The binder covers a surface of the phosphohistidine phosphatase SixA that is built mostly from loops, where lysines and arginines lie beside exposed nonpolar side chains. All structures and outcomes described here come from computation, and none from measurement.

Target sequence: MRLYLMQHGKAKPKEVDPERNLSEEGVKEVERVAAFLEKAGIRVERIYHSGKRRAEQTAEIVAKHLGVEAKMAEGLDPLADIGIWAERLEKLDEDVMLVGHLPHLSRLANYLLSGNPDLDAVAFTFGGVVCLEREERKWRLLWAVRPEIVV

Starting minibinder, 91 residues: SKYKKMVYKMVAYLMKLGGIKSEEIFQKYKDKMEAAVLNGDKKAKKEVVAFMKKLFAKANPQAKHQIDSVYETFEETIRDAKEDRKTGKSN

Predicted complex (target, then binder):
């Protein structure tokens, strides 16, 4: 199975927008990445997000491009326990996308890859996507994309 | 408790975002944040918020968003801990 870990797009600072909606730049970058994923033929069964406005908006943009539903799920907040999704993913055989936050996404990715959530080997950025694959109970990094390298 | 774990995570991440490796500073703000969360200590809360504001002022644009996320989590954790004390739920 393939797991797509996406950090939400650039959001407005809290002092400018208390809900921290995506900035104009954030929307444009997420749209570019979503269009790239669509053109590349990326398919997922579902997209999950934290429920934070910035993550929800990001997930909705990608969902529209990929023709799937985005849903709120527990365990995707910035400082959520990584065990929640690590356990769920062990039981999933479907390709899914998680739209979330740092440090949670980084800690989850490093844990799946190495057993050490604090390894700090996988760099995320706003609107970036990291693709992991589980094969025979082993996780591998397949690729990572960032808005700056997709056109 | 789940609140002490969350406090540890918040302080550890703030230290990382600020590039601060001092054990003394870590313990100081862990204690203050625990007091704010577990005991509703408003003076300790103000000191933690002041620390976050100092980090925010010096942070690059990406780190500013993450400090905002920690502040958000801090407010939520205080609220949740207060509600648990009111309803008798122990953590």
């Amino acid at each position: 199975m393939r797991l797509y870990l996406m950090q939400h797009g650039k959001a407005k600072p809290k002092e400018v927008d208390p809900e921290r909606n995506l900035s104009e730049e954030g929307v444009k970058e997420v749209e570019r990445v979503a269009a790239f994923l669509e053109k590349a033929g990326i398919r997922v069964e579902r997209i999950y997000h934290s429920g934070k406005r910035r993550a929800e908006q990001t997930a909705e943009i990608v969902a529209k491009h990929l023709g799937v539903e985005a849903k709120m799920a527990e365990g995707l907040d910035p400082l959520a326990d990584i065990g929640i999704w690590a356990e769920r993913l062990e039981k999933l055989d479907e390709d899914v996308m998680l739209v979330g936050h740092l440090p949670h996404l980084s800690r989850l990715a490093n844990y799946l890859l190495s057993g050490n959530p604090d390894l700090d080997a996988v760099a995320f950025t706003f609107g970036g996507v990291v693709c992991l694959e589980r094969e025979e109970r082993k996780w591998r990094l397949l690729w990572a994309v960032r808005p700056e390298i997709v056109v | 408790s789940k609140y002490k774990k969350m406090v540890y995570k918040m302080v550890a991440y703030l230290m990382k975002l600020g590039g601060i490796k001092s054990e003394e500073i870590f313990q100081k703000y862990k204690d203050k944040m625990e007091a704010a969360v577990l005991n509703g200590d408003k003076k300790a809360k103000k000191e933690v918020v002041a620390f976050m504001k100092k980090l925010f002022a010096k942070a690059n644009p990406q780190a500013k968003h993450q400090i905002d996320s920690v502040y958000e989590t801090f407010e939520e954790t205080i609220r949740d801990a207060k509600e648990d004390r009111k309803t008798g739920k122990s953590n």

From the binder's first helix, Met6, Lys9 and Met10 meet target Leu79, while Tyr13 rests on target Pro103. From its fourth helix, Gln62 and His65 reach target Phe126, and Asp68, Ser69, Tyr71, Glu72 and Glu76 face the target's basic Lys14, Arg20, Lys52 and Arg54. Each trial mutates the incumbent, the best binder so far, and is judged against it.

## Trial 1: positions 68, 69 and 72

Asp68→Gly, Ser69→Thr and Glu72→Ala together give a large predicted loss. In the incumbent, Asp68 hydrogen-bonds to the backbone of target Lys14, Ser69 hydrogen-bonds to target Arg20 and Arg54, and Glu72 forms salt bridges with target Lys52 and Arg54. The variant cannot be placed reliably, but removing acids opposite a basic patch is a plausible cause.

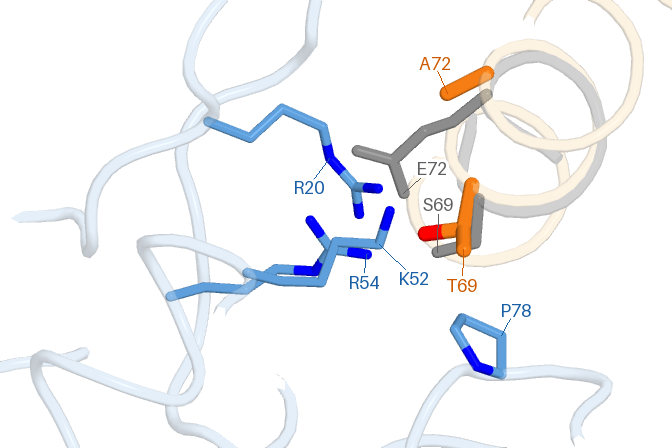
Ser69→Thr and Glu72→Ala laid onto the incumbent's pose, with old side chains gray, new ones orange, and target Arg20, Lys52, Arg54 and Pro78 blue. Dashes in these pictures mark polar contacts in a single prediction; the text counts only contacts that most of the models share.

## Trial 2: positions 6, 56 and 76

With Met6→His, Phe56→Gly and Glu76→Tyr, the design is predicted to bind far worse. Beforehand, Met6 lies against target Leu79, Phe56 in the third helix grazes target Glu15, and Glu76 pairs with target Lys52. No dependable binding arrangement emerges afterward. Glycine could destabilize its helix, though the mutations cannot be judged separately.

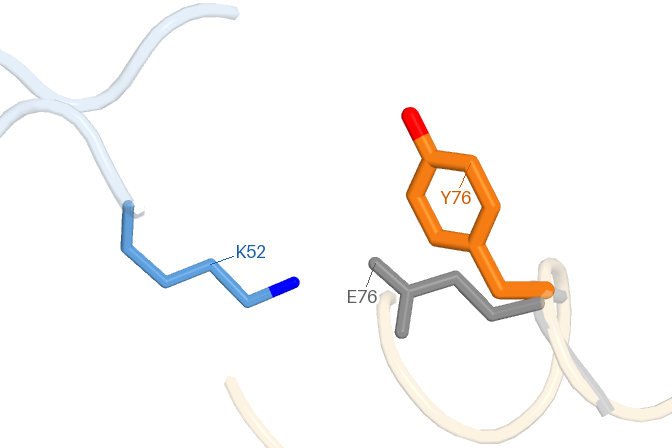
Glu76→Tyr laid onto the incumbent's pose, with target Lys52.

## Trial 3: position 16

Lys16→Glu is predicted to be tolerated, with no real change, so the incumbent stays. This first-helix lysine only brushes target Asp120, and glutamate finds no lasting partner. Such a peripheral location probably explains why reversing the charge matters so little.

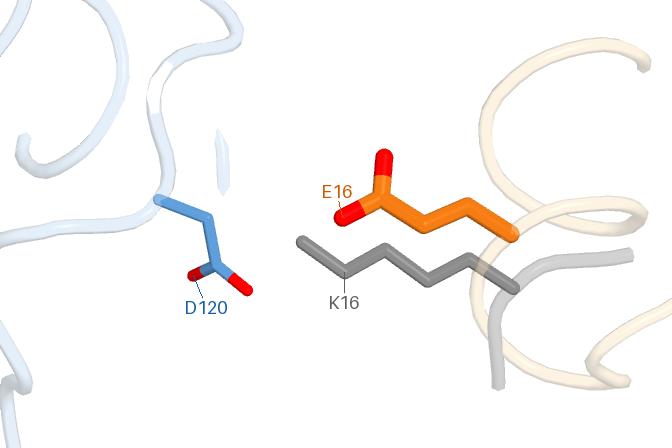
Lys16→Glu with target Asp120.

## Trial 4: position 13

Tyr13→Asp is predicted to be severely damaging. The tyrosine's contact with target Pro103 disappears, aspartate establishes nothing in its place, and the binder sits differently. Aromatic rings stack well on proline, which a short, charged side chain is unlikely to imitate.

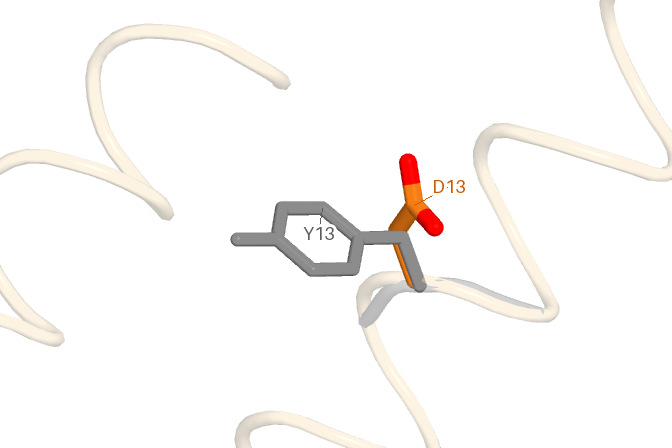
Tyr13→Asp, with the old binder laid onto the new pose and no target residue near enough to draw.

## Trial 5: position 65

His65→Leu brings a predicted loss. Leucine still touches target Phe126, keeps the backbone hydrogen bond to target Arg20, and trades packing against target Ala11 and Lys12 for Pro13. It cannot make histidine's hydrogen bond to the target's Ala11 backbone, suggesting that this position benefits from a polar group.

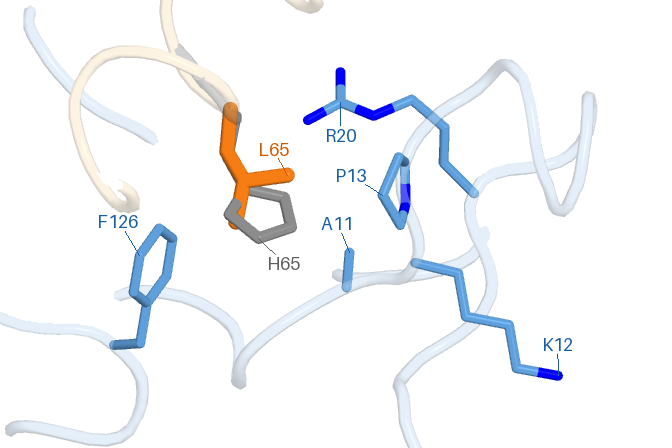
His65→Leu with target Ala11, Lys12, Pro13, Arg20 and Phe126.

## Trial 6: position 13

The Tyr13→His variant is predicted to bind much worse. Its placement is too uncertain to show what replaces the contact with target Pro103. Histidine is aromatic but smaller and more polar than tyrosine, so a ring alone seems insufficient.

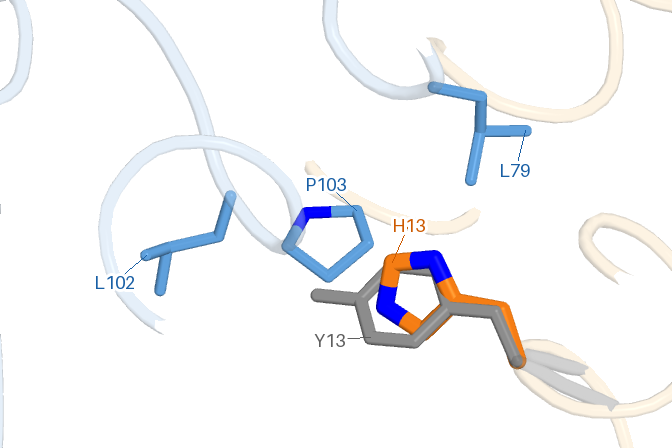
Tyr13→His laid onto the incumbent's pose, with target Leu79, Leu102 and Pro103.

## Trial 7: position 72

Glu72→Ser produces a steep predicted loss. The salt bridges to target Lys52 and Arg54 give way to a hydrogen bond with target Arg20, and binder Gln66 settles against target Leu102. These additions apparently cannot replace glutamate's charge and reach.

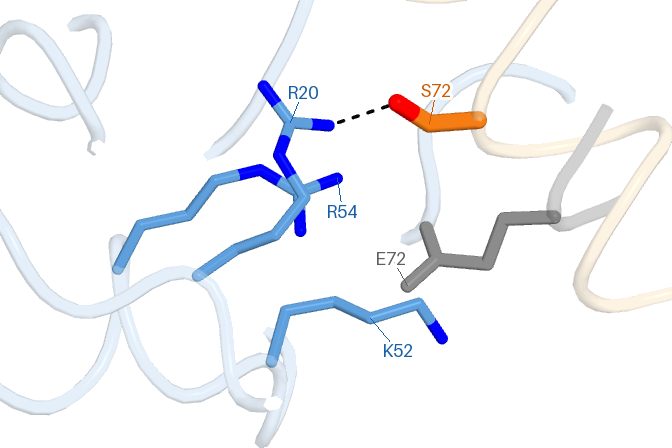
Glu72→Ser with target Arg20, Lys52 and Arg54.

## Trial 8: position 13

For Tyr13→Lys, the predicted loss is large. Lysine holds neither target Pro103 nor any other partner, and the binder adopts another pose. Taken with aspartate and histidine, this points to a need for tyrosine's broad packing surface.

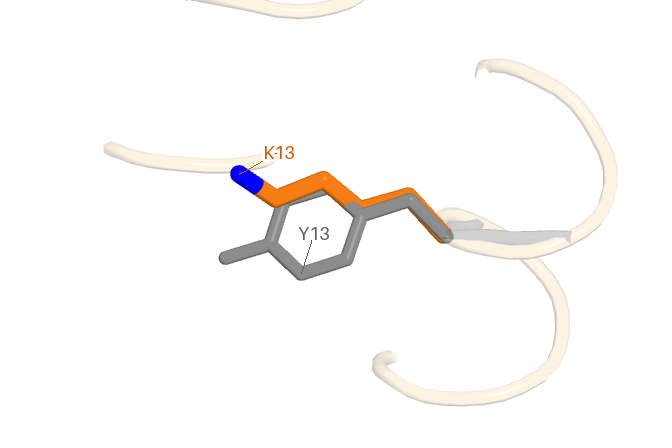
Tyr13→Lys, with the old binder laid onto the new pose and no target residue near enough to draw.

## Trial 9: positions 9, 68 and 76

Combining Lys9→Asn, Asp68→Leu and Glu76→Lys is predicted to be highly damaging. In the incumbent, Lys9 and Asp68 hydrogen-bond to the target backbone at Leu79 and Lys14, respectively, and Glu76 pairs with target Lys52. The new contacts are uncertain. Lost hydrogen bonds and repulsion between lysines could each contribute.

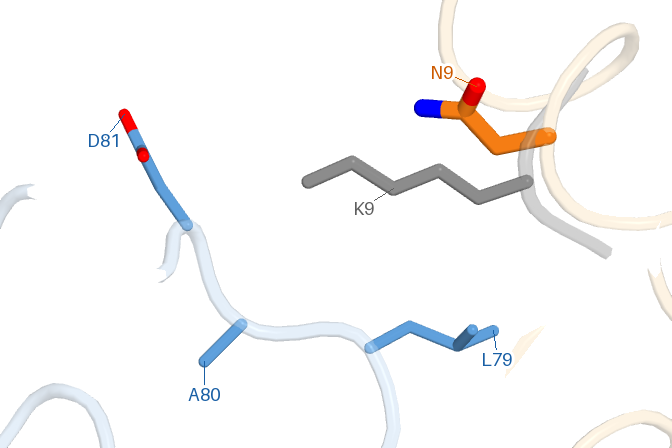
Lys9→Asn with target Leu79, Ala80 and Asp81.

## Trial 10: positions 9, 13 and 69

A design carrying Lys9→Tyr, Tyr13→Gln and Ser69→Glu is predicted to bind far worse. As the pose shifts, Glu69 forms a salt bridge with target Arg54 and hydrogen-bonds to target His8 and His101, while binder Lys5 pairs with target Asp81. Gln13 still meets target Pro103, but target Leu79 loses its hydrogen bond from binder position 9 and its packing with binder Met6. The new polar contacts may not make up for a disturbed first helix.

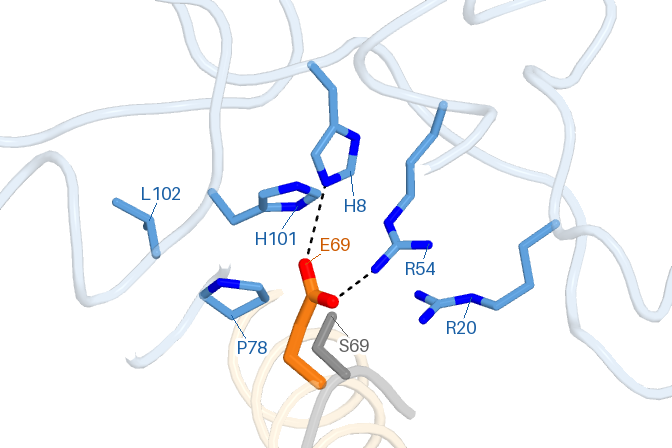
Ser69→Glu with target His8, Arg20, Arg54, Pro78, His101 and Leu102.

## Trial 11: position 6

Met6→Arg leaves predicted binding essentially unchanged and is not kept. Arginine gives up methionine's contact with target Leu79, and binder Lys9 loses its hydrogen bond to the same residue. Contacts visible in a model can evidently be dispensable.

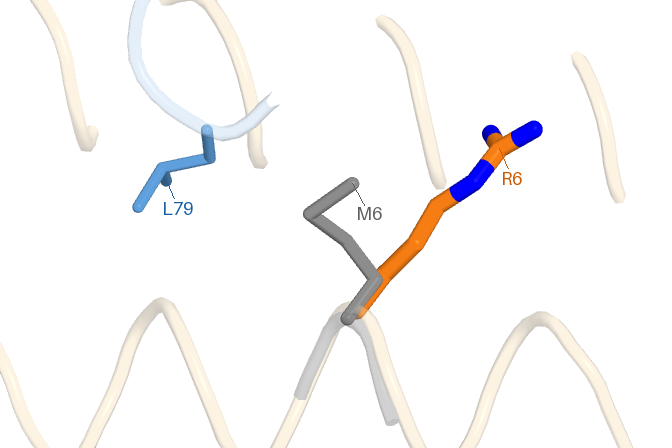
Met6→Arg with target Leu79.

## Trial 12: position 76

Glu76→Ala yields a predicted gain, and the variant becomes the incumbent. The salt bridge from position 76 to target Lys52 vanishes, while binder Glu72 now leans on target Arg20. Alanine generally favors helices, but the contacts do not clearly explain the improvement.

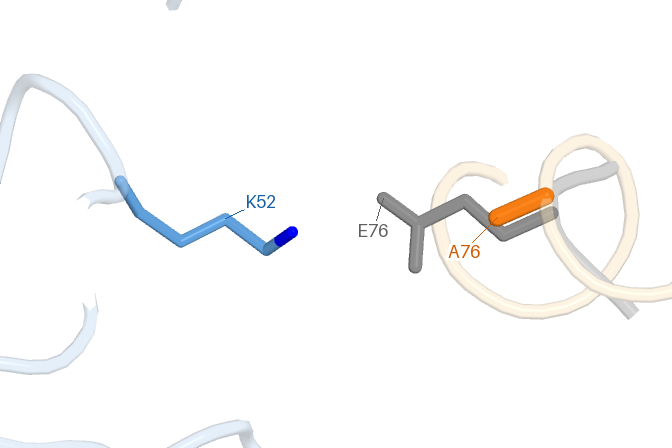
Glu76→Ala with target Lys52.

## Trial 13: positions 61, 69 and 76

Pro61→Asp, Ser69→Asp and Ala76→Glu are jointly predicted to be advantageous, and all carry forward, undoing the previous mutation. Where serine offers hydrogen bonds, Asp69 forms salt bridges with target Arg20 and Arg54, still resting on target Pro78. Binder Glu76 and Glu72 pair with target Lys52, while Asp61 has no persistent partner. Better charge matching at position 69 is an attractive explanation, although no trial isolates it.

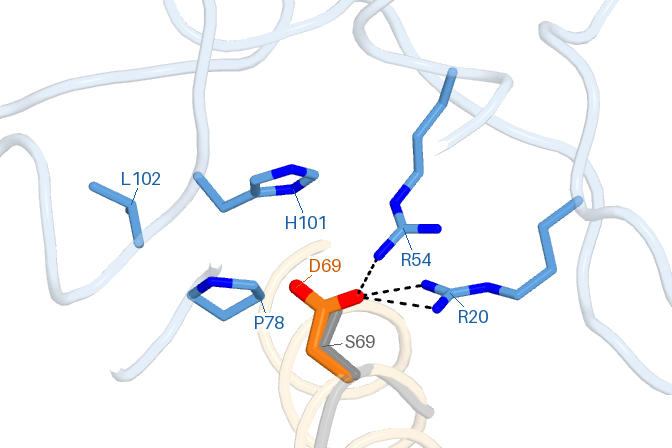
Ser69→Asp with target Arg20, Arg54, Pro78, His101 and Leu102.

## Trial 14: positions 5, 9 and 68

Lys5→Tyr, Lys9→Gln and Asp68→Phe cause a large predicted loss. Position 5 exchanges a glancing contact with target Asp81 for one with Arg107, and Gln9 touches target Leu79 without lysine's hydrogen bond. Phe68 lies on target Pro13 instead of Lys14, and binder Asp69 leaves target Pro78. Any relief from removing Asp68's negative charge near target Glu15 appears to be outweighed.

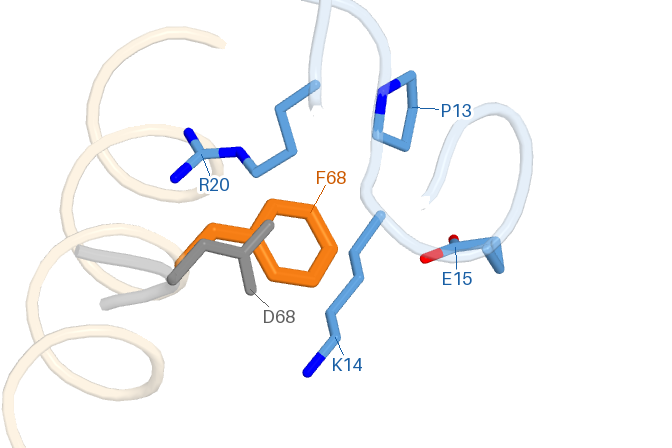
Asp68→Phe with target Pro13, Lys14, Glu15 and Arg20.

## Trial 15: position 65

With His65→Asn, the design is predicted to bind better and takes over as incumbent. Asparagine gives up target Ala11 but retains packing on target Phe126, and its side chain joins its backbone in hydrogen-bonding to target Arg20. Nearby, binder Gln62 gains a hydrogen bond to target Gln7, and binder Gln66 meets target Leu102. Set beside the leucine result, this suggests that a compact polar side chain suits the site.

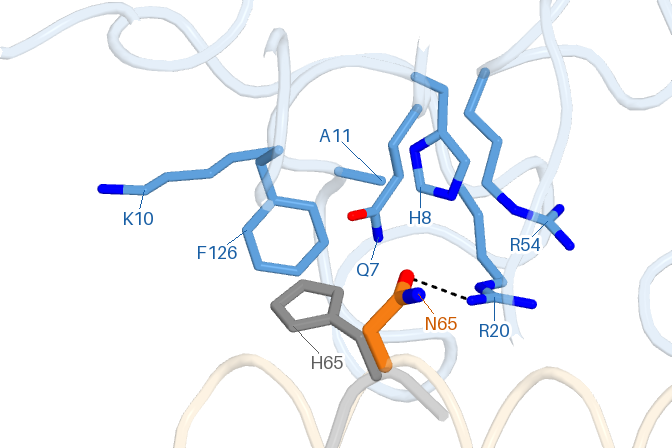
His65→Asn with target Gln7, His8, Lys10, Ala11, Arg20, Arg54 and Phe126.

## Trial 16: position 72

Glu72→Gln is predicted to be damaging. Salt bridges with target Arg20, Lys52 and Arg54 fade to marginal contacts. Binder Gln66 leaves target Leu102 and binder Asp68 loses its hydrogen bond to target Lys14, although binder Lys16 now pairs with target Asp120. Because glutamine nearly matches glutamate in size, charge is the likely missing ingredient.

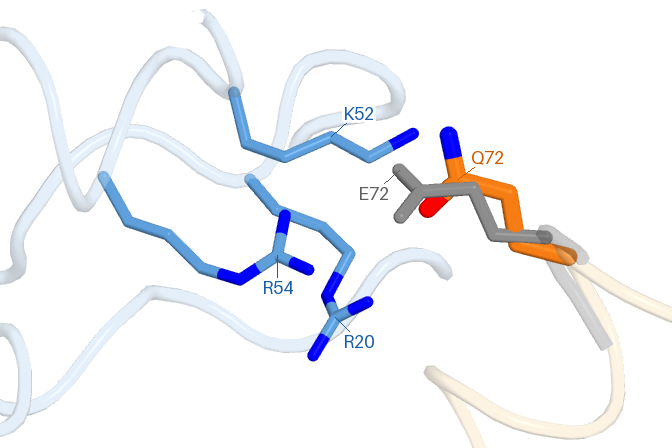
Glu72→Gln with target Arg20, Lys52 and Arg54.

## Trial 17: positions 24, 61 and 75

Together, Glu24→Lys, Asp61→Pro and Glu75→Val lead to a heavy predicted loss. Position 24 in the second helix and position 75 in the fourth make no sustained target contact before or after, and proline removes only Asp61's light touch on target Phe126. Elsewhere, binder Gln62 loses its hydrogen bond to target Gln7, and binder Gln66 and Glu72 lose packing on target Leu102 and Lys52, respectively. The mutated residues' own contacts do not explain the result, so the effect may be indirect.

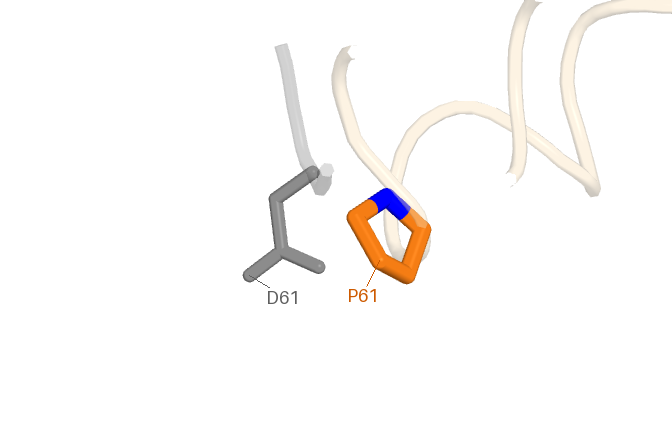
Asp61→Pro, with the old binder laid onto the new pose and no target residue near enough to draw.

## What the predictions favor

The best design comes from trial 15. It differs from the start by Pro61→Asp, His65→Asn and Ser69→Asp, and is predicted to bind far better, with a confidently modelled interface.

Final sequence: SKYKKMVYKMVAYLMKLGGIKSEEIFQKYKDKMEAAVLNGDKKAKKEVVAFMKKLFAKANDQAKNQIDDVYETFEETIRDAKEDRKTGKSN

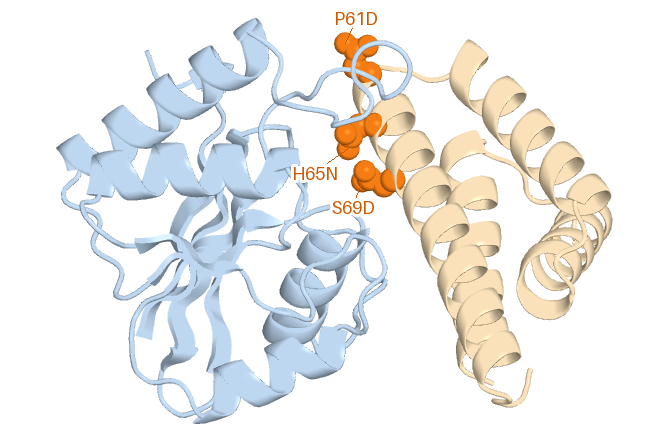
The final complex, with the target pale blue, the binder pale orange and side chains that differ from the start as orange spheres.

The predictions favor a binder that brings acids to the target's Arg20, Lys52 and Arg54. Glutamate at binder position 72 has the most direct support, while aspartate at 69 is supported only as part of a combination. At 65, they favor a small polar side chain that hydrogen-bonds to target Arg20 while touching target Phe126. At 13, they favor tyrosine, whose ring covers target Leu79, Leu102 and Pro103 in the final model.

Binder positions 6, 16 and 76 appear more forgiving. The changes to avoid are neutralizing Glu72, replacing Tyr13 with a smaller polar or charged residue, and putting leucine at 65. Keeping binder Asp68 beside target Lys14 is also prudent, since every combination that replaces it is predicted to bind far worse, though its individual contribution remains untested.